Target, a DUF732 domain-containing protein from Pseudonocardiaceae: MSTTTRRLLSACVLASTLFPLVGAPAMADTVTGVYHGSGYSDWGFAIHYARAQAGQRAAADGFAYEDCVETETVIRMFEAHVTWECTRET

Starting binder, a nanobody (VHH) numbered sequentially along its chain: QVQLVESGGGLVQAGGSLRLSCAASGRTSSIDAVGWFRQAPGKEREIVGAIILATRITYYADSVRGRVTISRDYAQNTVYLQMNSLKPEDTAVYYCAAARIVTDSSGFVRPRPVYWGQGTQVTVSS

Computed backbone of the complex, before any changes:
């Protein structure tokens, strides 16, 4: 059974009627989420806390660390902001 | 509240080593992180390094990176600053600070409140 990936909006839907003399394939769905994290620290921990916050928010929706990619990182003097984009299959 | 006492300062030759101690007492269960700071005469207080107690994640300022290590003794509520390869520019009063890490109303994760020790003098002679 092939897994259909929907990483892009132009999804290829597998029509089971062309293959079902072998059995109908199950379609895999993906779940995506976008999570922001922010941190402030005179103690050098801003980016660590920003990443921890994004990760905690992603984990609350069932994403593992490996499901996520940091797509934005902003570091200022005492402040950091990150954006994570996460994707998993159901 | 929390009281912090630094010890281990003194006079040392350039290239030498010292270990500073920060002993905490009081309501120490409310403390999430410990920082080491220093202030030389005529200069602003600057961070030397810090540790998050639960995870042991550390940070070191660039001016001391590779020459210092922060560690903790969980049983004695004590945090250490090991300083090696000391230079005359390391001469300063060294302070430990302890803080709870909180998320404020704007959503930022910040150390608050901060408790300070009284400091210990380190003098590095050439």
């Amino acid at each position: 059974m092939s897994t259909t990936t929907r990483r892009l909006l132009s999804a290829c839907v597998l029509a089971s009627t062309l293959f079902p003399l072998v059995g109908a394939p199950a379609m895999a769905d993906t779940v995506t989420g976008v999570y922001h994290g922010s941190g402030y620290s005179d103690w050098g921990f801003a980016i660590h806390y920003a990443r921890a916050q994004a990760g905690q928010r992603a984990a609350a929706d069932g994403f593992a660390y490996e499901d996520c990619v940091e797509t934005e990182t902003v570091i200022r003097m005492f402040e950091a902001h990150v954006t994570w984009e996460c994707t998993r299959e159901t | 509240q929390v009281q912090l006492v630094e010890s281990g300062g003194g006079l040392v030759q350039a290239g030498g080593s010292l270990r500073l101690s920060c002993a905490a007492s009081g309501r120490t269960s409310s403390i999430d992180a410990v920082g080491w700071f220093r202030q030389a005469p005529g200069k602003e207080r600057e961070i030397v390094g810090a540790i998050i107690l639960a995870t042991r994640i550390t940070y070191y300022a660039d001016s001391v990176r590779g020459r210092v290590t922060i560690s903790r003794d969980y049983a004695q509520n004590t945090v250490y600053l090991q300083m090696n390869s000391l230079k005359p520019e390391d001469t300063a009063v060294y302070y430990c600070a302890a803080a709870r890490i909180v998320t404020d109303s704007s959503g930022f994760v910040r150390p608050r409140p901060v408790y300070w020790g009284q400091g210990t003098q380190v003098t590095v002679s050439s």

The site on the target ran from a strand (S38 to S41) through a loop (D42, W43) into a helical region (F45, H48, Y49, Q53). In the starting design, the binder's framework and all three CDRs gathered around the target's W43, while CDR3 also lay along the strand. The structures and effects described here were all predicted by computation, and none was tested experimentally.

With P111→S in CDR3, binding was expected to increase relative to the starting design. The proline had only grazed the target's Y40 and S41. The serine packed against the target's W43 and made a backbone hydrogen bond to D42, possibly because removing the proline ring freed the main chain. This became the best design so far.

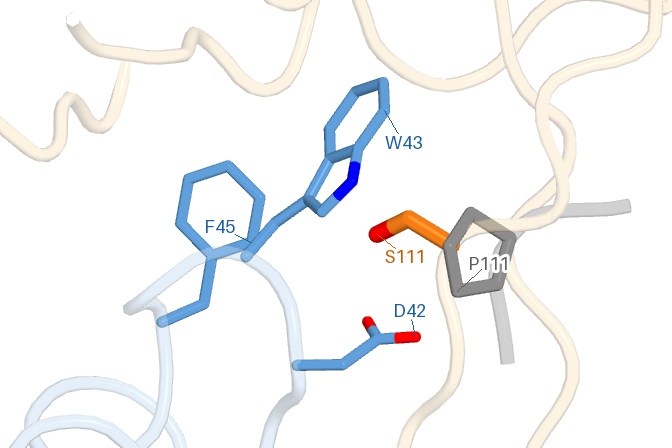
P111→S near the target's D42, W43 and F45, with the old binder laid onto the new pose, the old side chain gray, the new one orange and target residues blue. Throughout, dashed lines are the polar contacts of just the one model drawn; a bond that most other predictions lack is treated as absent in the text.

Adding A99→P in CDR3 was predicted to make binding much weaker. The alanine had rested against the target's W43, and the variant had no reliable pose. Proline restricts the backbone and removes an amide hydrogen, which may have distorted the base of CDR3.

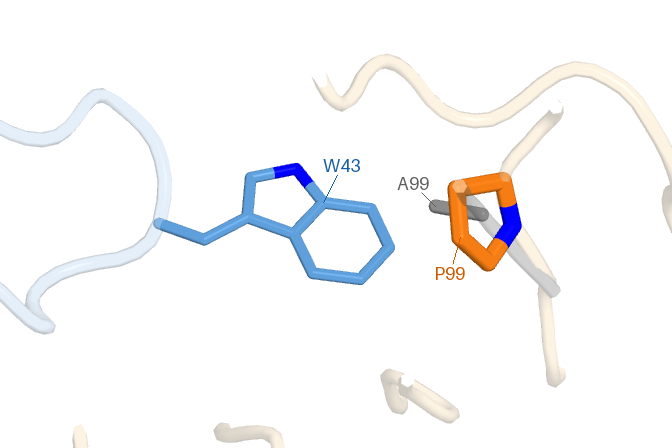
A99→P beside the target's W43, with the variant laid onto the earlier design's pose.

Once G35→S/R110→F was made, the modelled binder gripped the target far more loosely than the best design so far. G35 in CDR1 had been at the edge of the target's W43, and R110 in CDR3 had brushed D42. The pair added a hydroxyl near an aromatic ring and removed a positive charge near an acid. No dependable complex emerged, and neither mutation could be blamed separately.

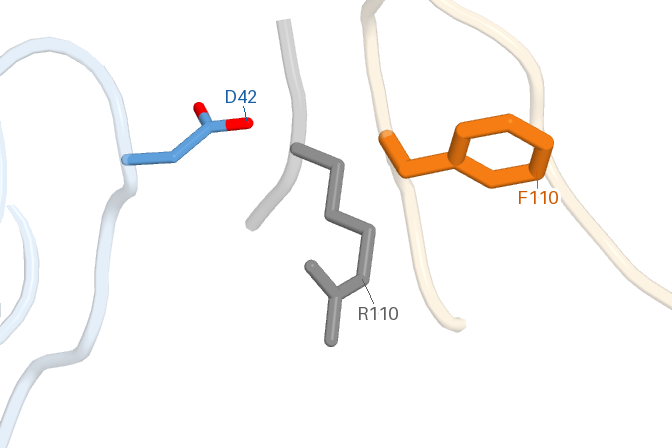
R110→F near the target's D42, with the variant laid onto the earlier design's pose.

For S111→G, predicted binding deteriorated. The serine had engaged the target's D42 and W43, whereas the glycine variant could not be placed with confidence. Glycine has no side chain to pack and loosens the backbone, so merely being rid of proline was apparently not enough.

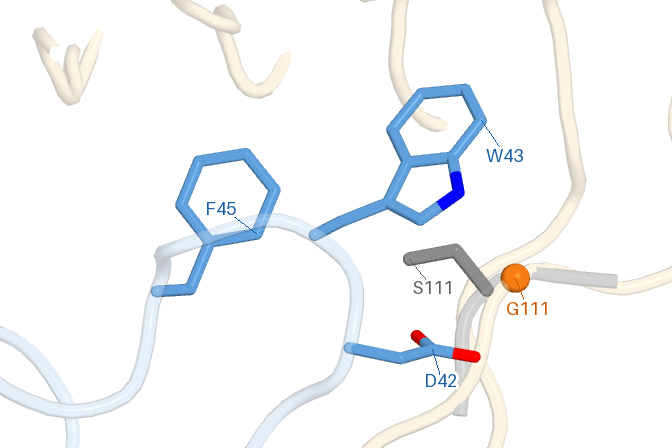
S111→G near the target's D42, W43 and F45.

With A50→K/I51→V in CDR2, binding was expected to fall sharply. A50 had packed against the target's W43 and F45, while I51 hardly reached F45. The variant's pose was uncertain. A long, charged lysine beside those rings was the likelier problem, although the two mutations were not separated.

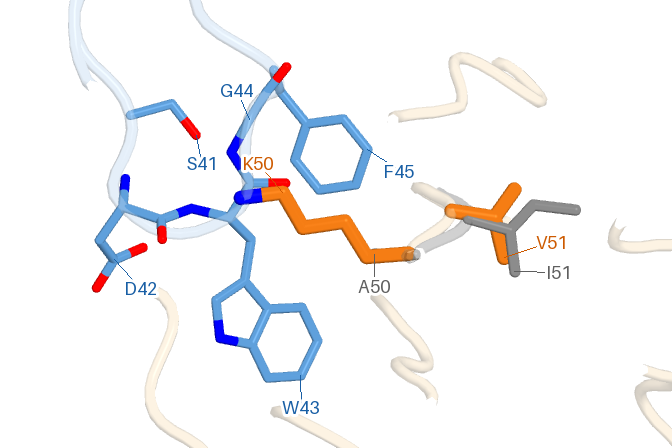
A50→K/I51→V near the target's S41 to F45, with the variant laid onto the earlier design's pose.

Adding A50→I was predicted to weaken binding greatly. Isoleucine kept the position nonpolar, yet this variant also lacked a trustworthy pose. Taken with the lysine design, this suggested that the space beside the target's W43 and F45 had room for little more than a methyl group.

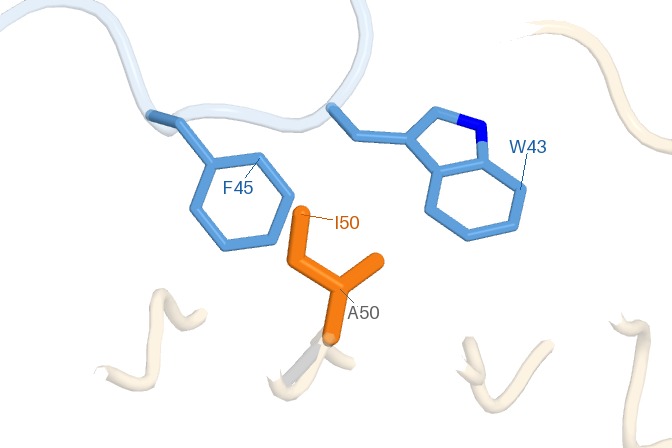
A50→I beside the target's W43 and F45, with the variant laid onto the earlier design's pose.

Once A33→R was made in CDR1, the predicted grip was much looser. The alanine had also lain against the target's W43, and no convincing complex formed with arginine. A large, charged group was probably hard to fit into this nonpolar cluster.

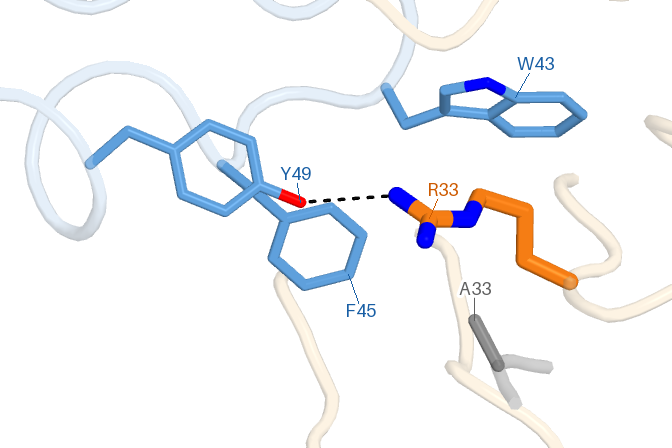
A33→R near the target's W43, F45 and Y49.

For G35→M/S111→E, predicted binding improved greatly. M35 packed against the target's W43, which the glycine had hardly reached. E111 hydrogen-bonded to the target's S41 and Y49 and to the backbone of D42, and it packed against S41, W43 and Y49. The acid seemed to find enough hydrogen-bond donors to offset the nearby negative charge of D42.

The pose also shifted. The binder's A33, A50 and A99 left the target's W43, while its G107 gained a backbone hydrogen bond to Q53 and its F108 gained packing on S38 and G39. The credit could not be divided between the mutations, and both were carried forward in the new best design so far.

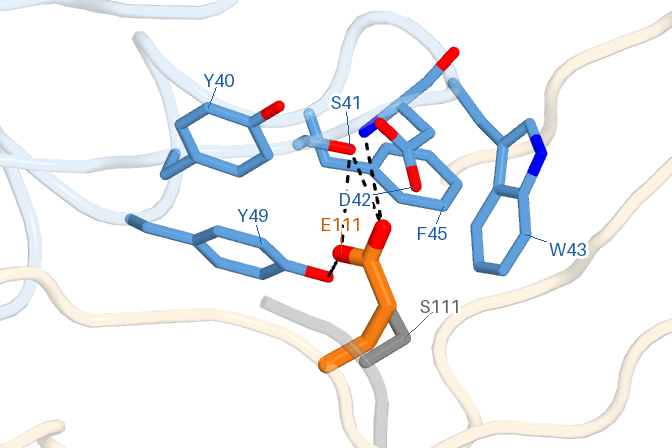
S111→E among the target's Y40 to W43, F45 and Y49, with the old binder laid onto the new pose.

With I101→F in CDR3, binding was expected to stay about level. Both side chains packed against the target's Y49, which seemed to accept an aliphatic or an aromatic partner. The isoleucine was kept.

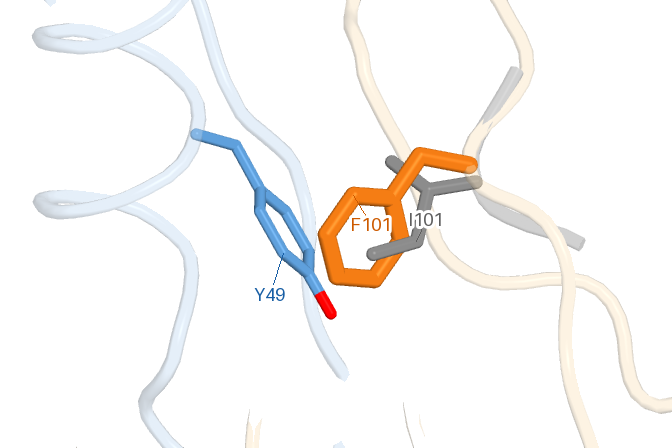
I101→F beside the target's Y49.

Adding E111→M was predicted to make binding far weaker, and the pose became uncertain. Methionine has a similar reach to glutamate but cannot replace its hydrogen bonds to the target's S41, Y49 and D42 backbone. Those bonds evidently mattered more than relief from the repulsion with D42.

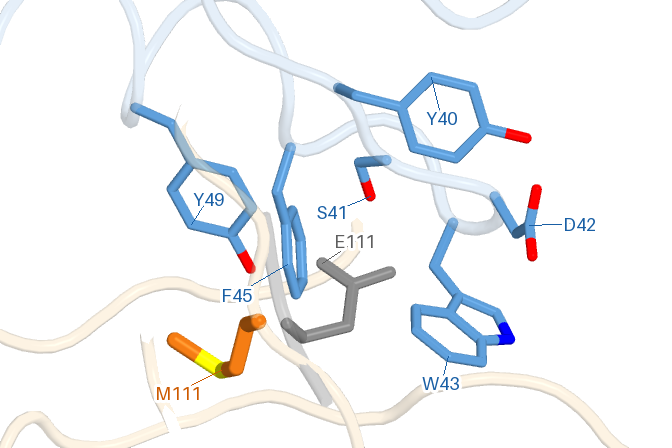
E111→M among the target's Y40 to W43, F45 and Y49.

Once R110→W was made, the modelled binder held the target more loosely. Tryptophan packed against the target's Y40 as arginine had, and the binder's E111 no longer sat close to D42. The contacts did not clearly explain the loss, though a positive charge may be useful near these acids.

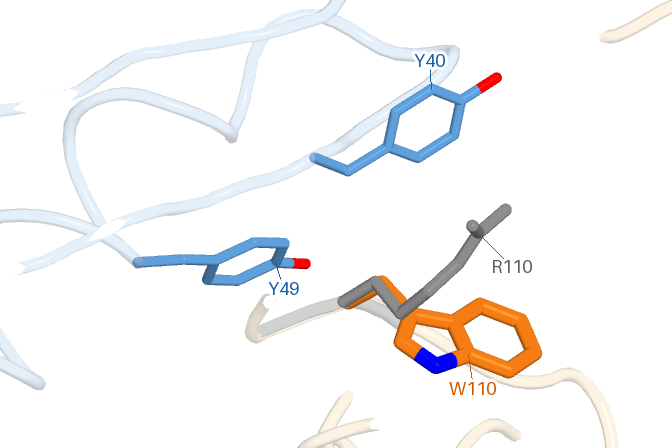
R110→W near the target's Y40 and Y49.

For E111→T, predicted binding deteriorated sharply, with no reliable pose. Threonine is polar, but it is short, branched and neutral, and probably could not span the target's S41, Y49 and D42 backbone as glutamate had. Serine had served at this position only in the earlier pose, before M35 was introduced.

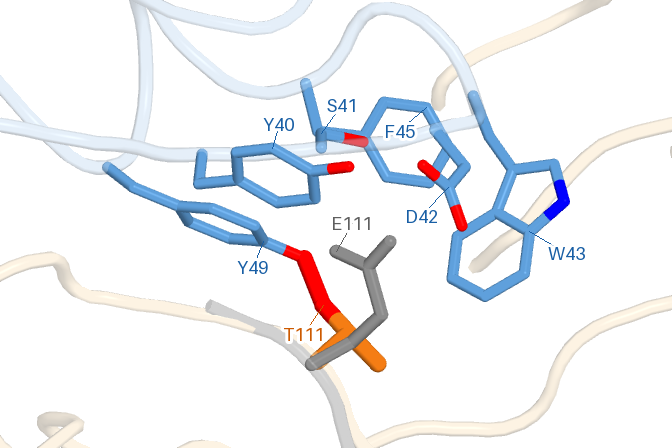
E111→T among the target's Y40 to W43, F45 and Y49.

With F108→I in CDR3, binding was expected to increase. Isoleucine kept the packing on the target's S38, G39 and Y40 but gave up the ring's contacts with E79 and H81. The binder's R110 gained a salt bridge to the target's D42, and its I57 left H48. The smaller side chain may have let CDR3 settle better along the strand. This became the best design so far.

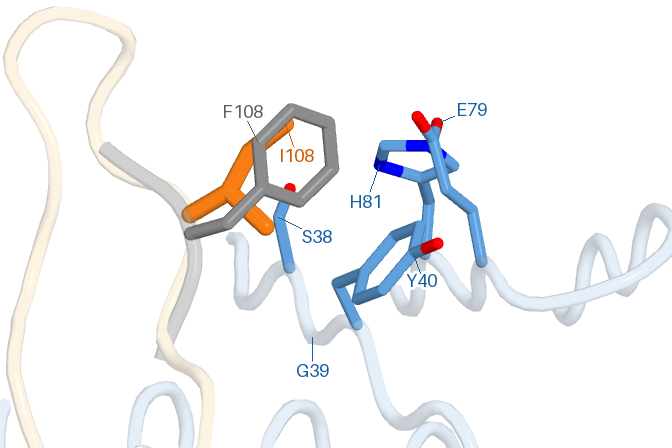
F108→I near the target's S38, G39, Y40, E79 and H81.

Adding A33→P was predicted to make little difference to binding. The alanine no longer had a steady contact, whereas proline reached the target's F45. The binder's A50 and I52 also gained packing on the helix, but its I47 and Y59 lost some, and R110 lost its salt bridge. These changes appeared to cancel, and the alanine stayed.

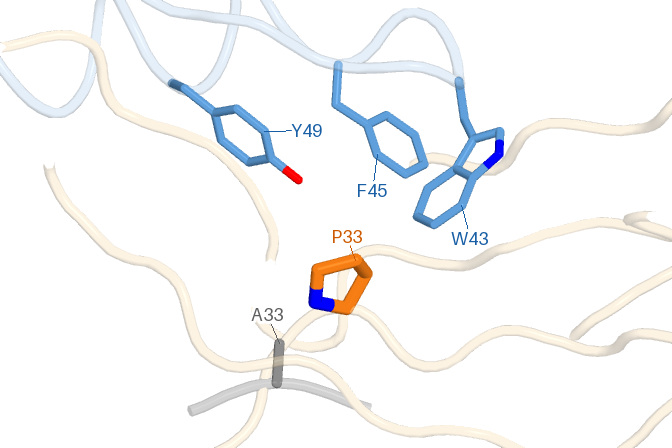
A33→P near the target's W43, F45 and Y49.

Once M35→I/V109→I was made, the predicted grip was looser. I35 still packed against the target's W43. Like the valine, I109 in CDR3 paired its backbone with the target's S38 and Y40 and packed against Y49 and Q53. Elsewhere, the R110 salt bridge was lost and the binder's contacts on the helix were rearranged, hinting that the new shapes had displaced it.

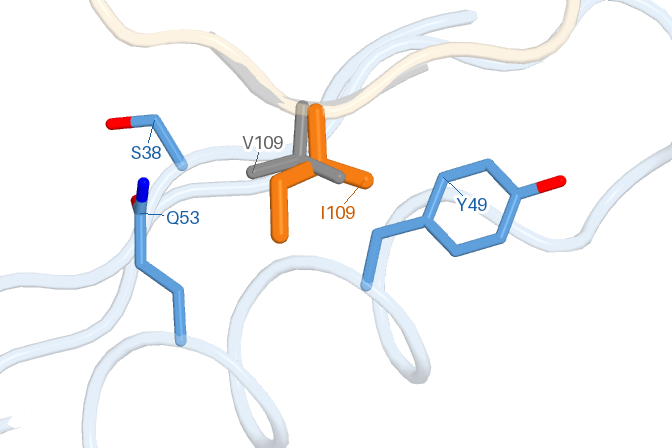
V109→I near the target's S38, Y49 and Q53.

For S106→Y in CDR3, predicted binding deteriorated. Neither residue made steady contact with the target. The binder's A50, I57 and Y59 gained packing, while R110 lost its salt bridge to the target's D42. Any effect was presumably indirect, and the contacts left its cause unclear.

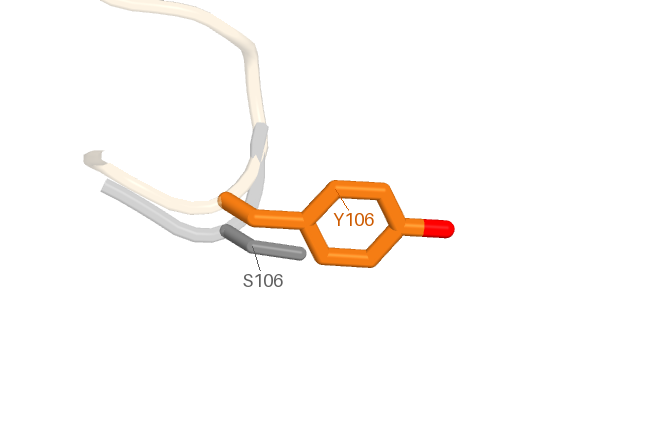
S106→Y, with no target residue close enough to be drawn.

With V109→T/R110→K, binding was expected to drop steeply. T109 kept the backbone pairing and the contact with the target's Y49, and it hydrogen-bonded to Q53 where valine had packed. K110 stayed on the target's Y40 but made no salt bridge to D42, and the helix contacts shifted again. Lost nonpolar packing or the lost ion pair could have been responsible, since neither mutation was tried alone.

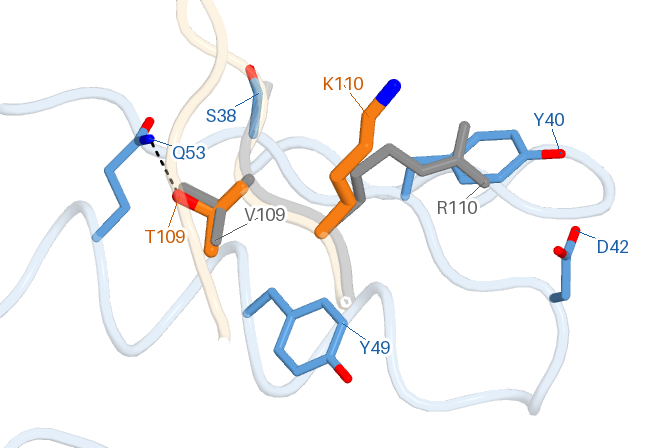
V109→T/R110→K near the target's S38, Y40, D42, Y49 and Q53.

Adding Y59→D in CDR2 was predicted to make binding much weaker. The tyrosine had covered the target's F45 and H48, whereas aspartate reached only F45, and the R110 salt bridge also disappeared. A short, charged side chain was probably a poor cover for this aromatic surface, despite new packing by the binder's A50 and I52.

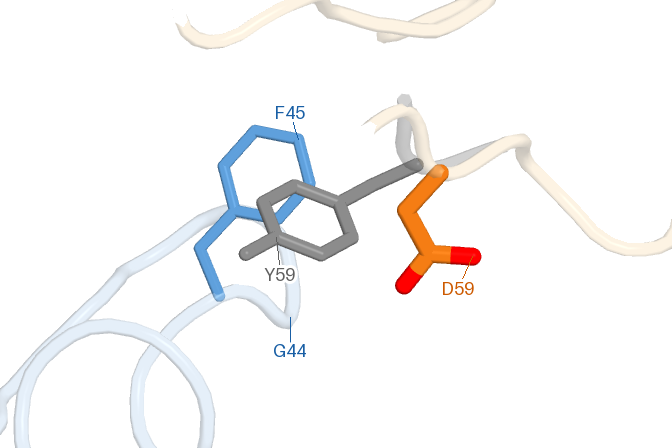
Y59→D near the target's G44 and F45, with the old binder laid onto the new pose.

Once V109→I was made on its own, the modelled grip was far looser. The residue kept its target partners, but the binder's I47 left F45, its Y59 left H48 and R110 lost the salt bridge, while A50, I52 and I57 moved onto the helix. Similar changes had accompanied no net loss with A33→P, so they were not a full explanation. The extra carbon may have strained a close fit against the target's Y49 and Q53. This mutation could account for the earlier loss with M35→I/V109→I, in which I35 may even have softened the effect.

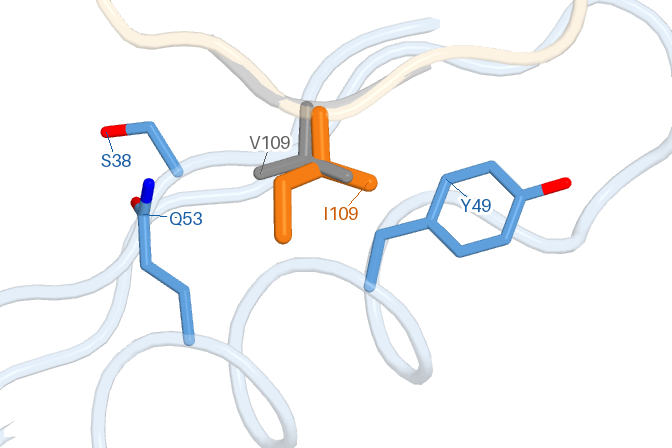
V109→I near the target's S38, Y49 and Q53.

The best design overall carried G35→M/F108→I/P111→E relative to the start. It was predicted to bind far better than the starting nanobody, with a confidently modelled interface.

Final binder: QVQLVESGGGLVQAGGSLRLSCAASGRTSSIDAVMWFRQAPGKEREIVGAIILATRITYYADSVRGRVTISRDYAQNTVYLQMNSLKPEDTAVYYCAAARIVTDSSGIVRERPVYWGQGTQVTVSS

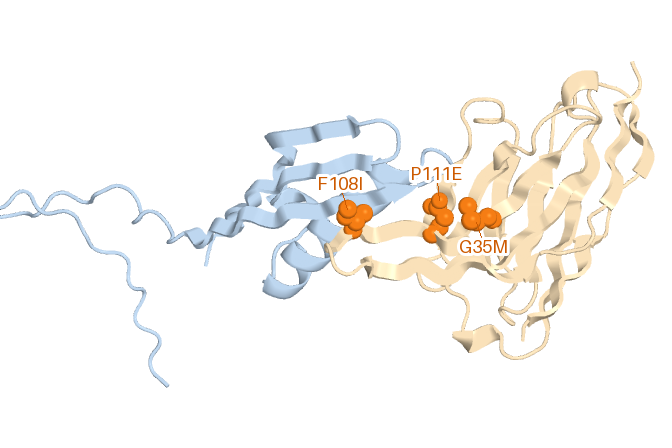
The whole final complex, with the target pale blue, the binder pale orange and the side chains that differ from the start shown as orange spheres.

For this target, the predictions favored a nonpolar enclosure for its W43, supplied by the binder's M35, F37, I47 and P113, and an aromatic residue at binder position 59 to cover its F45 and H48. They also favored a CDR3 paired with the target's strand, with a compact hydrophobic residue at 108 and valine at 109, where both the larger isoleucine and a design carrying the polar threonine fared poorly. Arginine was preferred at binder position 110, within reach of the target's D42. Glutamate was preferred at 111, bonding to the target's S41, Y49 and D42 backbone, and neither methionine nor threonine could replace it. Binder position 101 accepted isoleucine or phenylalanine against the target's Y49.

The predictions disfavored aspartate at binder position 59 and tyrosine at 106. They also disfavored arginine at 33, bulky side chains at 50 and proline at 99, although those mutations were examined only before the pose shifted.